The target was a bacterial HTH-like (helix-turn-helix-like) domain-containing protein, possibly a single domain of a longer chain. The site comprised helical surfaces and a connecting loop, and the binder was a nanobody.

Target sequence: MTENELGKILREMYDNAPAGDKVANVHLFGVKYASILLENDINLKEIINASGLKPSYVTEISNGIKLSKYVILKC

Starting nanobody: QLQLVESGGGLVQAGGSMRLSCAASRNLPIDQRGWHRQAPGKQRELVAKILDDITYYADSVKGRFTISRDNTKNTVYLQMNSLKVEDTAVYYCAAIDSTTYDRYWGQGTQVTVSS

Backbone model:
């Protein structure tokens, strides 16, 4: 998967999230795609750029990746 | 500007060991650190990556290479054991700034494994 494809997914997750859950869904993106983000030469900054979200949200993706070793997603 | 300085490369016989070091020029928050390599006529490939205590290794080096870091020295290491001729390449360290998420590369260090 490319940074552009991942950015579209991130944007969709963000836009579809309830208003109180917007940032939480950026975290969830990092958890959900942690394997892809770790196992490939992927630039998180380019993902944020492609998503059109605030540059500061790159930290939330990274935190989601770190969290993925402690959690599993429901269903 | 963050600058990365590699050291530890050189010539080694197959089956031998070598440790590469990569020091950052400033003690800045760094998100991801990694090692890539480029063999003659090939594209640069990811070898190992570390994010906090999470590590990743390419299949070709898994079990033989170990990435680690010393945060007090702002330095990352690549311990390479059981070296093969196929490991011959220029090794580049990389770092991702945790504030800007810009990627920085070192200038590279040559590792040559002779049979």
């Amino acid at each position: 998967m490319t940074e552009n494809e991942l950015g579209k997914i991130l944007r969709e997750m963000y836009d579809n999230a309830p208003a109180g859950d917007k940032v939480a869904n950026v975290h969830l993106f990092g958890v959900k795609y942690a394997s892809i983000l770790l196992e490939n030469d992927i630039n998180l900054k380019e993902i944020i750029n492609a998503s059109g979200l605030k540059p500061s949200y790159v930290t939330e993706i990274s935190n989601g990746i770190k969290l993925s070793k402690y959690v599993i997603l429901k269903c | 500007q963050l600058q990365l300085v590699e050291s530890g490369g050189g010539l080694v016989q197959a089956g031998g060991s070598m440790r590469l070091s990569c020091a950052a020029s400033r003690n800045l928050p760094i998100d991801q650190r990694g090692w890539h390599r480029q063999a003659p006529g090939k594209q640069r490939e990811l070898v190992a990556k570390i994010l906090d205590d999470i590590t990743y290794y390419a299949d070709s080096v898994k079990g033989r290479f170990t990435i680690s870091r010393d945060n007090t020295k702002n330095t990352v290491y690549l311990q390479m054991n059981s070296l093969k001729v196929e490991d011959t390449a220029v090794y580049y360290c990389a770092a991702i700034d945790s504030t800007t998420y810009d990627r920085y590369w070192g200038q590279g260090t040559q590792v040559t494994v002779s049979s």

All structures and binding outcomes described here were computed, and none was measured. Residues are numbered sequentially along each chain, without an antibody numbering scheme.

At the start, the nanobody's CDR2 loop lay against target residues L37 to N40 and I65, K66 and K69. CDR1 reached S62, while CDR3 covered D41, L44, K45 and the helix around V58. Each round mutated the template, meaning the best design so far.

Round 1 introduced D31->V/Y101->A. Binder D31 had hydrogen-bonded to target S62, and Y101 had rested on L44, V58, T59 and S62. Relative to the template, the pair made a better predicted binder and was kept. V31 packed against S62, A101 met K45 and V58, and binder L46, L51 and I96 gained contacts. Removing a bulky ring may have let the surfaces settle together, though neither mutation was tested alone.

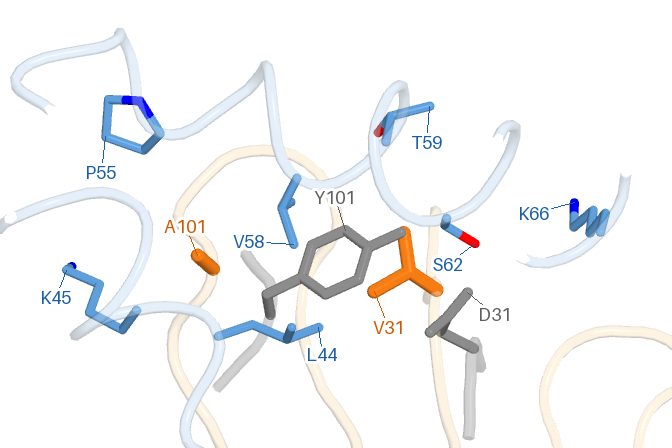
D31->V/Y101->A near target L44, K45, V58 and S62, with old side chains gray, new ones orange and target residues blue. Each close-up shows one of several predicted models, with close polar atoms joined by dashes; the text goes by what most predictions agree on, which may be fewer bonds.

Round 2 tried T99->E, at a CDR3 residue whose backbone hydrogen-bonded to that of target S56. Compared with the template, it produced equivalent predicted binding and was not kept. The bond persisted, as might be expected when only main-chain atoms are involved.

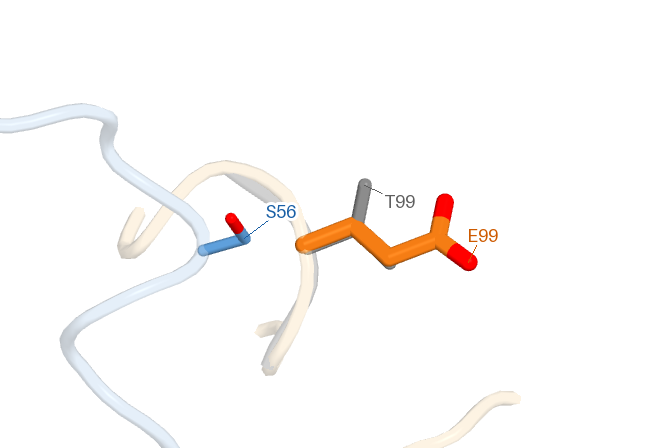
T99->E beside target S56.

Round 3 made I96->T in CDR3, where isoleucine had packed against target L44. The computed consequence was a large gain, and this design became the template. T96 only grazed L44, while framework L46 picked up target N40. A smaller, more polar side chain may have eased crowding or better tolerated partial exposure to water.

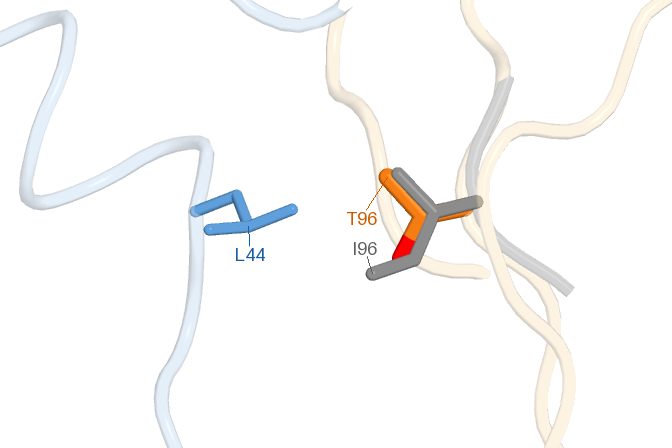
I96->T beside target L44.

Round 4 tested S98->M. The serine had formed a backbone hydrogen bond with target T59. The mutation made the nanobody a far poorer predicted binder, with no reliable placement on the target. Although the bond involved backbone, there was probably too little room for a long side chain.

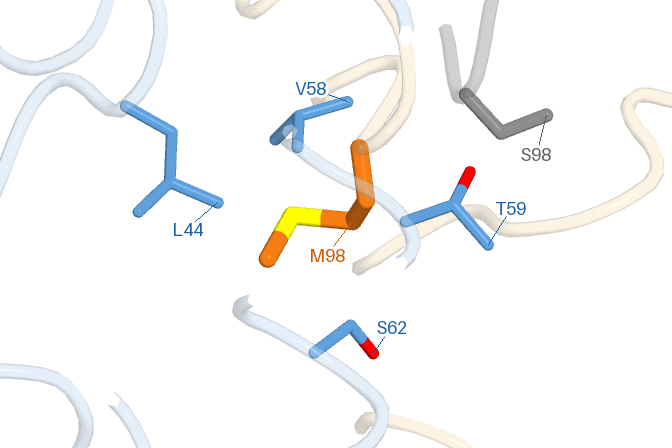
S98->M overlaid on the earlier pose, near target L44, V58, T59 and S62.

Round 5 combined V31->P/D102->N. V31 had lain against target V58 and S62, and D102 had formed a salt bridge with K45. The pair produced much looser predicted binding, and no dependable complex emerged. Proline could have distorted CDR1, and neutral asparagine could not supply the charge pairing. Either might have sufficed.

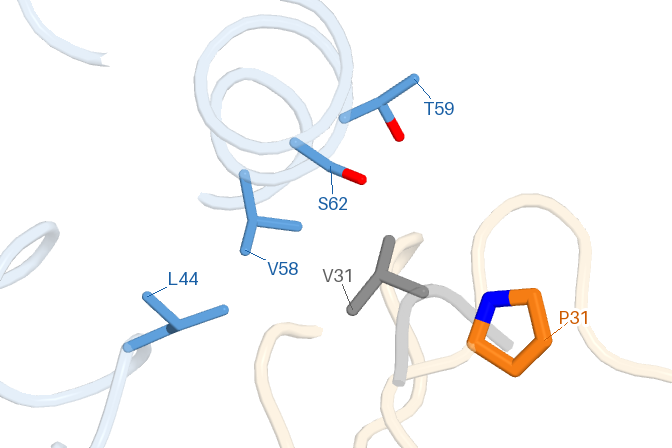
V31->P overlaid on the earlier pose, near target V58, T59 and S62.

Round 6 made T100->S, at a residue joined to target K45 by a backbone hydrogen bond. The modelled effect on complex formation was negligible, so the template stood. Serine kept the bond, suggesting that threonine's methyl group contributed little.

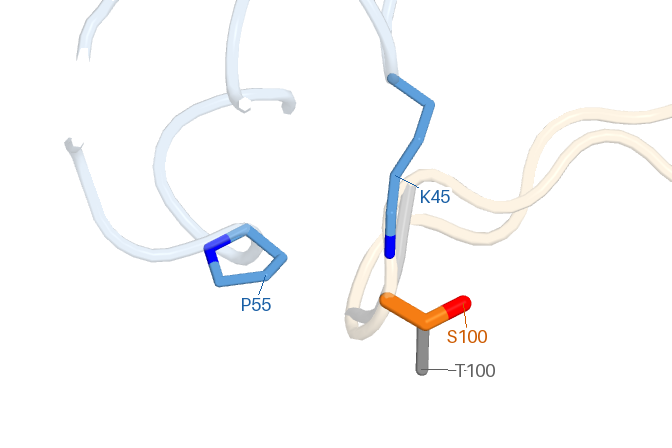
T100->S beside target K45 and P55.

Round 7 paired K49->R/A101->G. K49 had packed against target L38 and hydrogen-bonded to the backbone of L37, L38 and N40, while A101 had touched K45 and V58. Relative to the template, this made a far poorer predicted binder. Arginine preserved the lysine's contacts, but glycine only brushed the target. New hydrogen bonds appeared elsewhere, yet binder D52 lost its salt bridge to K66, and V31 and Y56 lost some packing. Glycine may have loosened CDR3, or the larger arginine may have shifted CDR2.

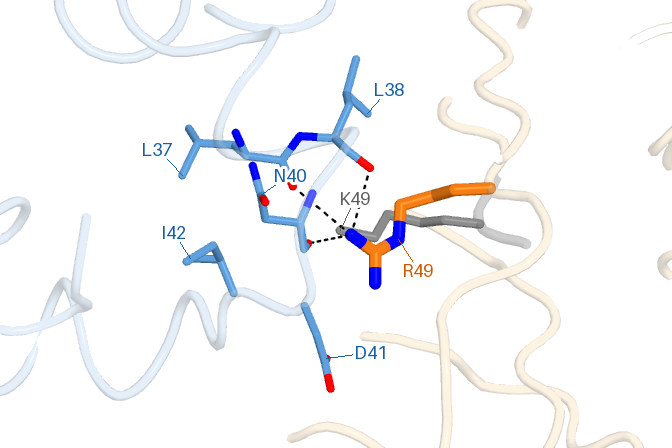
K49->R near target L37, L38 and N40.

Round 8 introduced S98->I/R103->Q, changing the residue bonded to target T59 and the arginine salt-bridged to D41. These mutations produced much weaker predicted binding and left the docking uncertain. Crowding at position 98 would agree with the methionine result, though losing the positive charge could also have mattered.

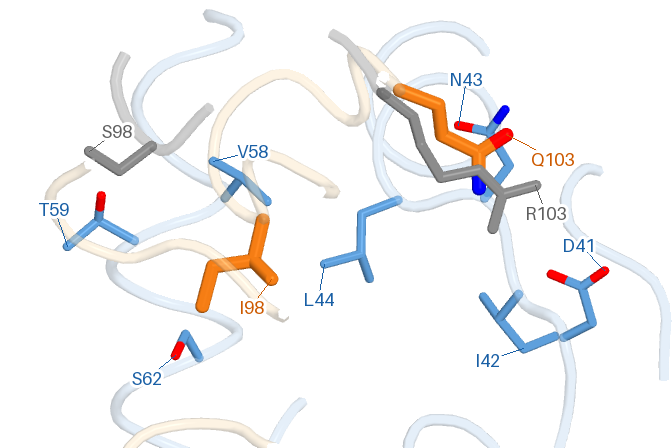
S98->I/R103->Q overlaid on the earlier pose, near target D41, L44, V58 and T59.

Round 9 tried Y56->F/A101->V. Y56 had rested on target L38 and E39 and hydrogen-bonded to the E39 backbone, and A101 had sat against K45 and V58. The computed consequence was a large loss, without a trustworthy pose. Phenylalanine lacks tyrosine's hydroxyl, and branched valine may have overfilled the space that suited alanine, but the two effects could not be separated.

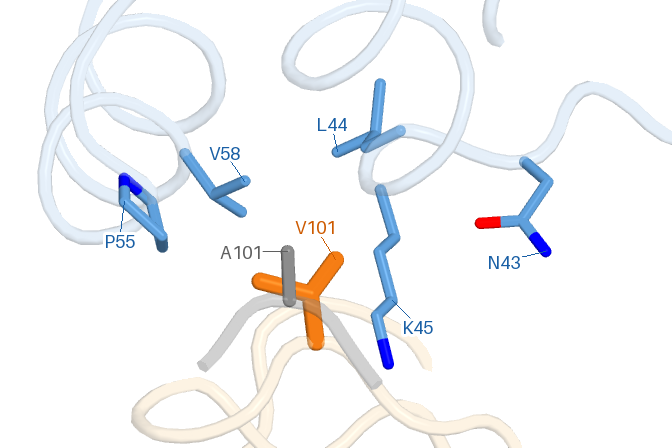
A101->V near target L44, K45 and V58.

Round 10 made L51->P/T96->L. L51 had packed against target I65 and K66, whereas T96 had scarcely reached L44. The pair made a far poorer predicted binder whose position could not be settled. Proline may have disrupted CDR2, and leucine restored hydrophobic bulk where its removal had helped in round 3.

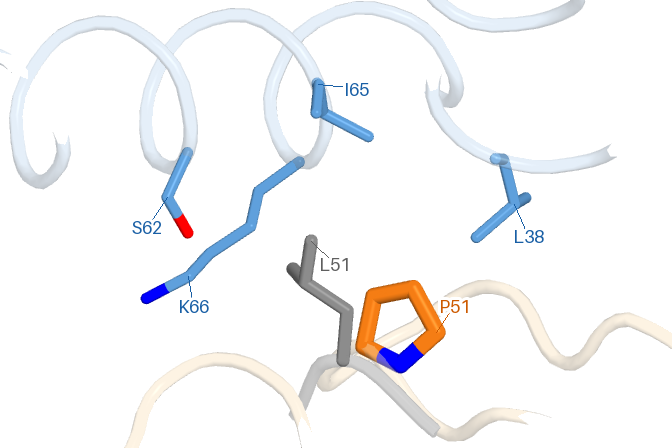
L51->P overlaid on the earlier pose, near target L38, I65 and K66.

Round 11 combined D53->S/S98->I. D53 had formed a salt bridge with target K69, and S98 its backbone bond with T59. The combination produced far looser predicted binding, with no credible docked arrangement. Every enlargement of position 98 had now accompanied a large loss, so the cost of removing the D53 charge remained unclear.

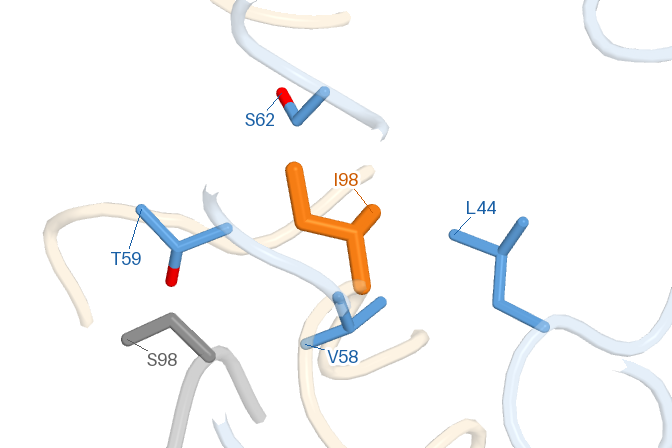
S98->I overlaid on the earlier pose, near target L44, V58, T59 and S62.

Round 12 tested Q32->M/R103->H. Q32 in CDR1 had lightly touched target I42 and L44, and R103 had paired with D41. For modelled complex formation, the result was a large loss. M32 skimmed L38, L44 and I65, while H103 only grazed N43. Hydrogen bonds from binder K49 to L38 and from T100 to K45 also disappeared. Histidine, shorter and mostly neutral, probably could not replace arginine opposite the acidic loop residue.

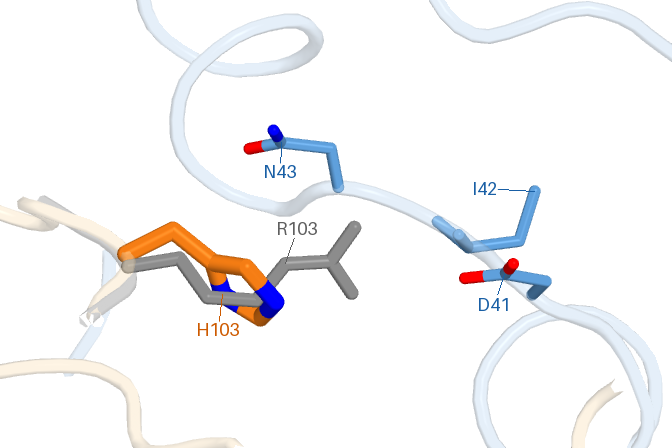
R103->H near target D41, I42 and N43.

Round 13 returned to T99->E, at the backbone partner of target S56, now in a template carrying T96. It made an equivalent predicted binder and was set aside. The main-chain bond again survived, apparently indifferent to the added charge.

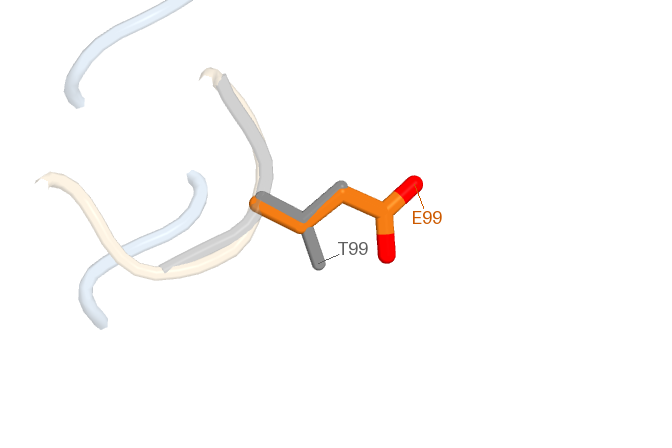
T99->E, with no target residue close enough to be drawn.

Round 14 made I54->Y in CDR2, where isoleucine had nestled among target L38, I65, K66 and K69. Compared with the template, it produced looser predicted binding. Tyrosine retained L38 and K69 but lost I65 and K66. Its flat ring probably fitted this patch of aliphatic side chains and lysine stems less well.

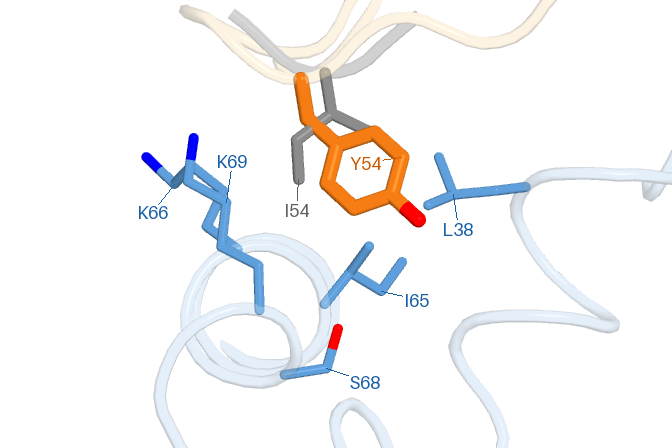
I54->Y among target L38, I65, K66 and K69.

Round 15 introduced P29->R/Q32->M. P29 had made no lasting target contact, and Q32 only faint ones with I42 and L44. The computed consequence was a gain, and both mutations entered the template. R29 had no steady partner and M32 merely brushed I65, so the contacts did not explain the improvement. The presence of M32 here did suggest that R103->H had been the main liability in round 12.

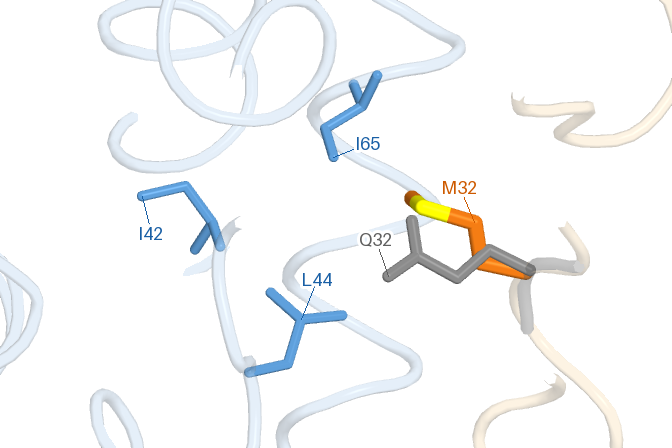
Q32->M near target I42, L44 and I65.

Round 16 paired D52->T/I54->V. D52 had both packed against and salt-bridged to target K66, and I54 had contacted L38, I65 and K69. Relative to the template, the pair made a far poorer predicted binder. T52 touched K66 without the charge pairing, and V54 no longer reached I65. Binder L46 and L51 also lost their packing against N40 and K66, respectively. Removing charge and hydrophobic reach together probably weakened the hold of CDR2.

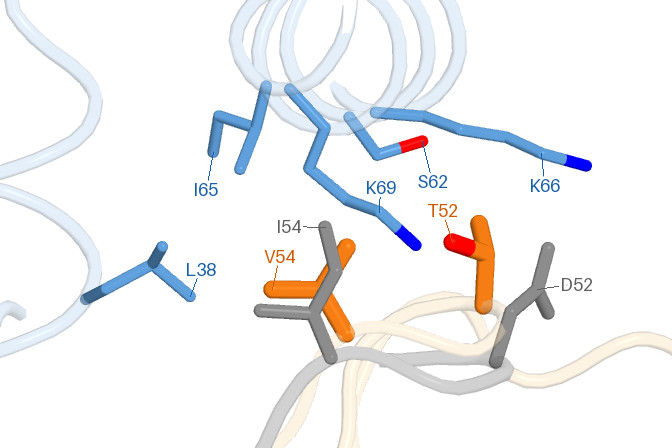
D52->T/I54->V near target L38, I65, K66 and K69.

Round 17 tried D52->T/D97->S, changing the partner of target K66 and a CDR3 residue that had hardly touched V58. This produced looser predicted binding. S97 still grazed V58 and binder M32 gained L44, but the salt bridge vanished, along with the same L46 and L51 contacts and the bond from T99 to S56. The shared losses pointed toward D52->T, although it was never tested alone.

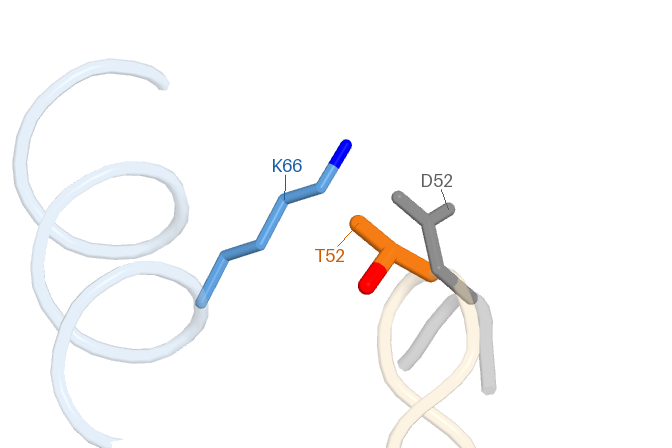
D52->T beside target K66.

The best design was the template from round 15, carrying P29->R/D31->V/Q32->M/I96->T/Y101->A. It was predicted to bind far better than the starting nanobody, and its interface was modelled with confidence.

Final nanobody: QLQLVESGGGLVQAGGSMRLSCAASRNLRIVMRGWHRQAPGKQRELVAKILDDITYYADSVKGRFTISRDNTKNTVYLQMNSLKVEDTAVYYCAATDSTTADRYWGQGTQVTVSS

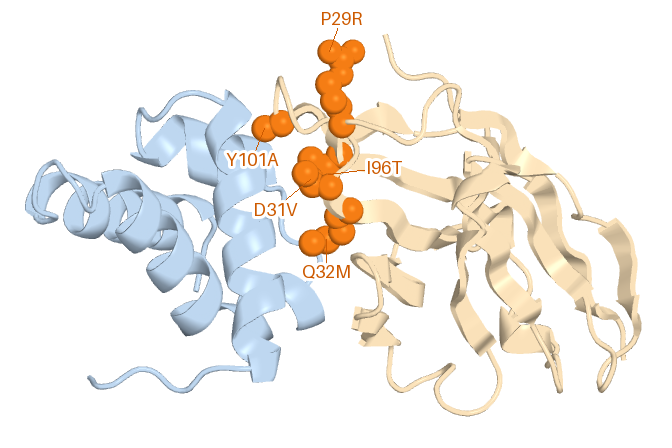
The whole final complex, with the target pale blue, the binder pale orange and side chains changed from the start as orange spheres.

The predictions favored a binder that combined compact packing with complementary charges. Acidic side chains at binder positions 52 and 102 met target K66 and K45, while R103 paired with target D41, which also hydrogen-bonded to framework H36. Binder K49 and Y56 donated hydrogen bonds to the target backbone from L37 to N40, with L46 packed beside the loop. Aliphatic V31, L51 and I54 covered the helical face from V58 to K69.

In CDR3, the predictions favored small side chains: threonine at 96, serine at 98 and, less certainly, alanine at 101. Positions 99 and 100 bonded through the backbone and tolerated the substitutions tried, while R29 and M32 helped as a pair for no evident structural reason. The clearest things to avoid were bulk at 96 or 98 and tyrosine at 54. Paired mutations also argued, more tentatively, against proline at 31 or 51 and against neutralizing the charges at 52, 102 and 103.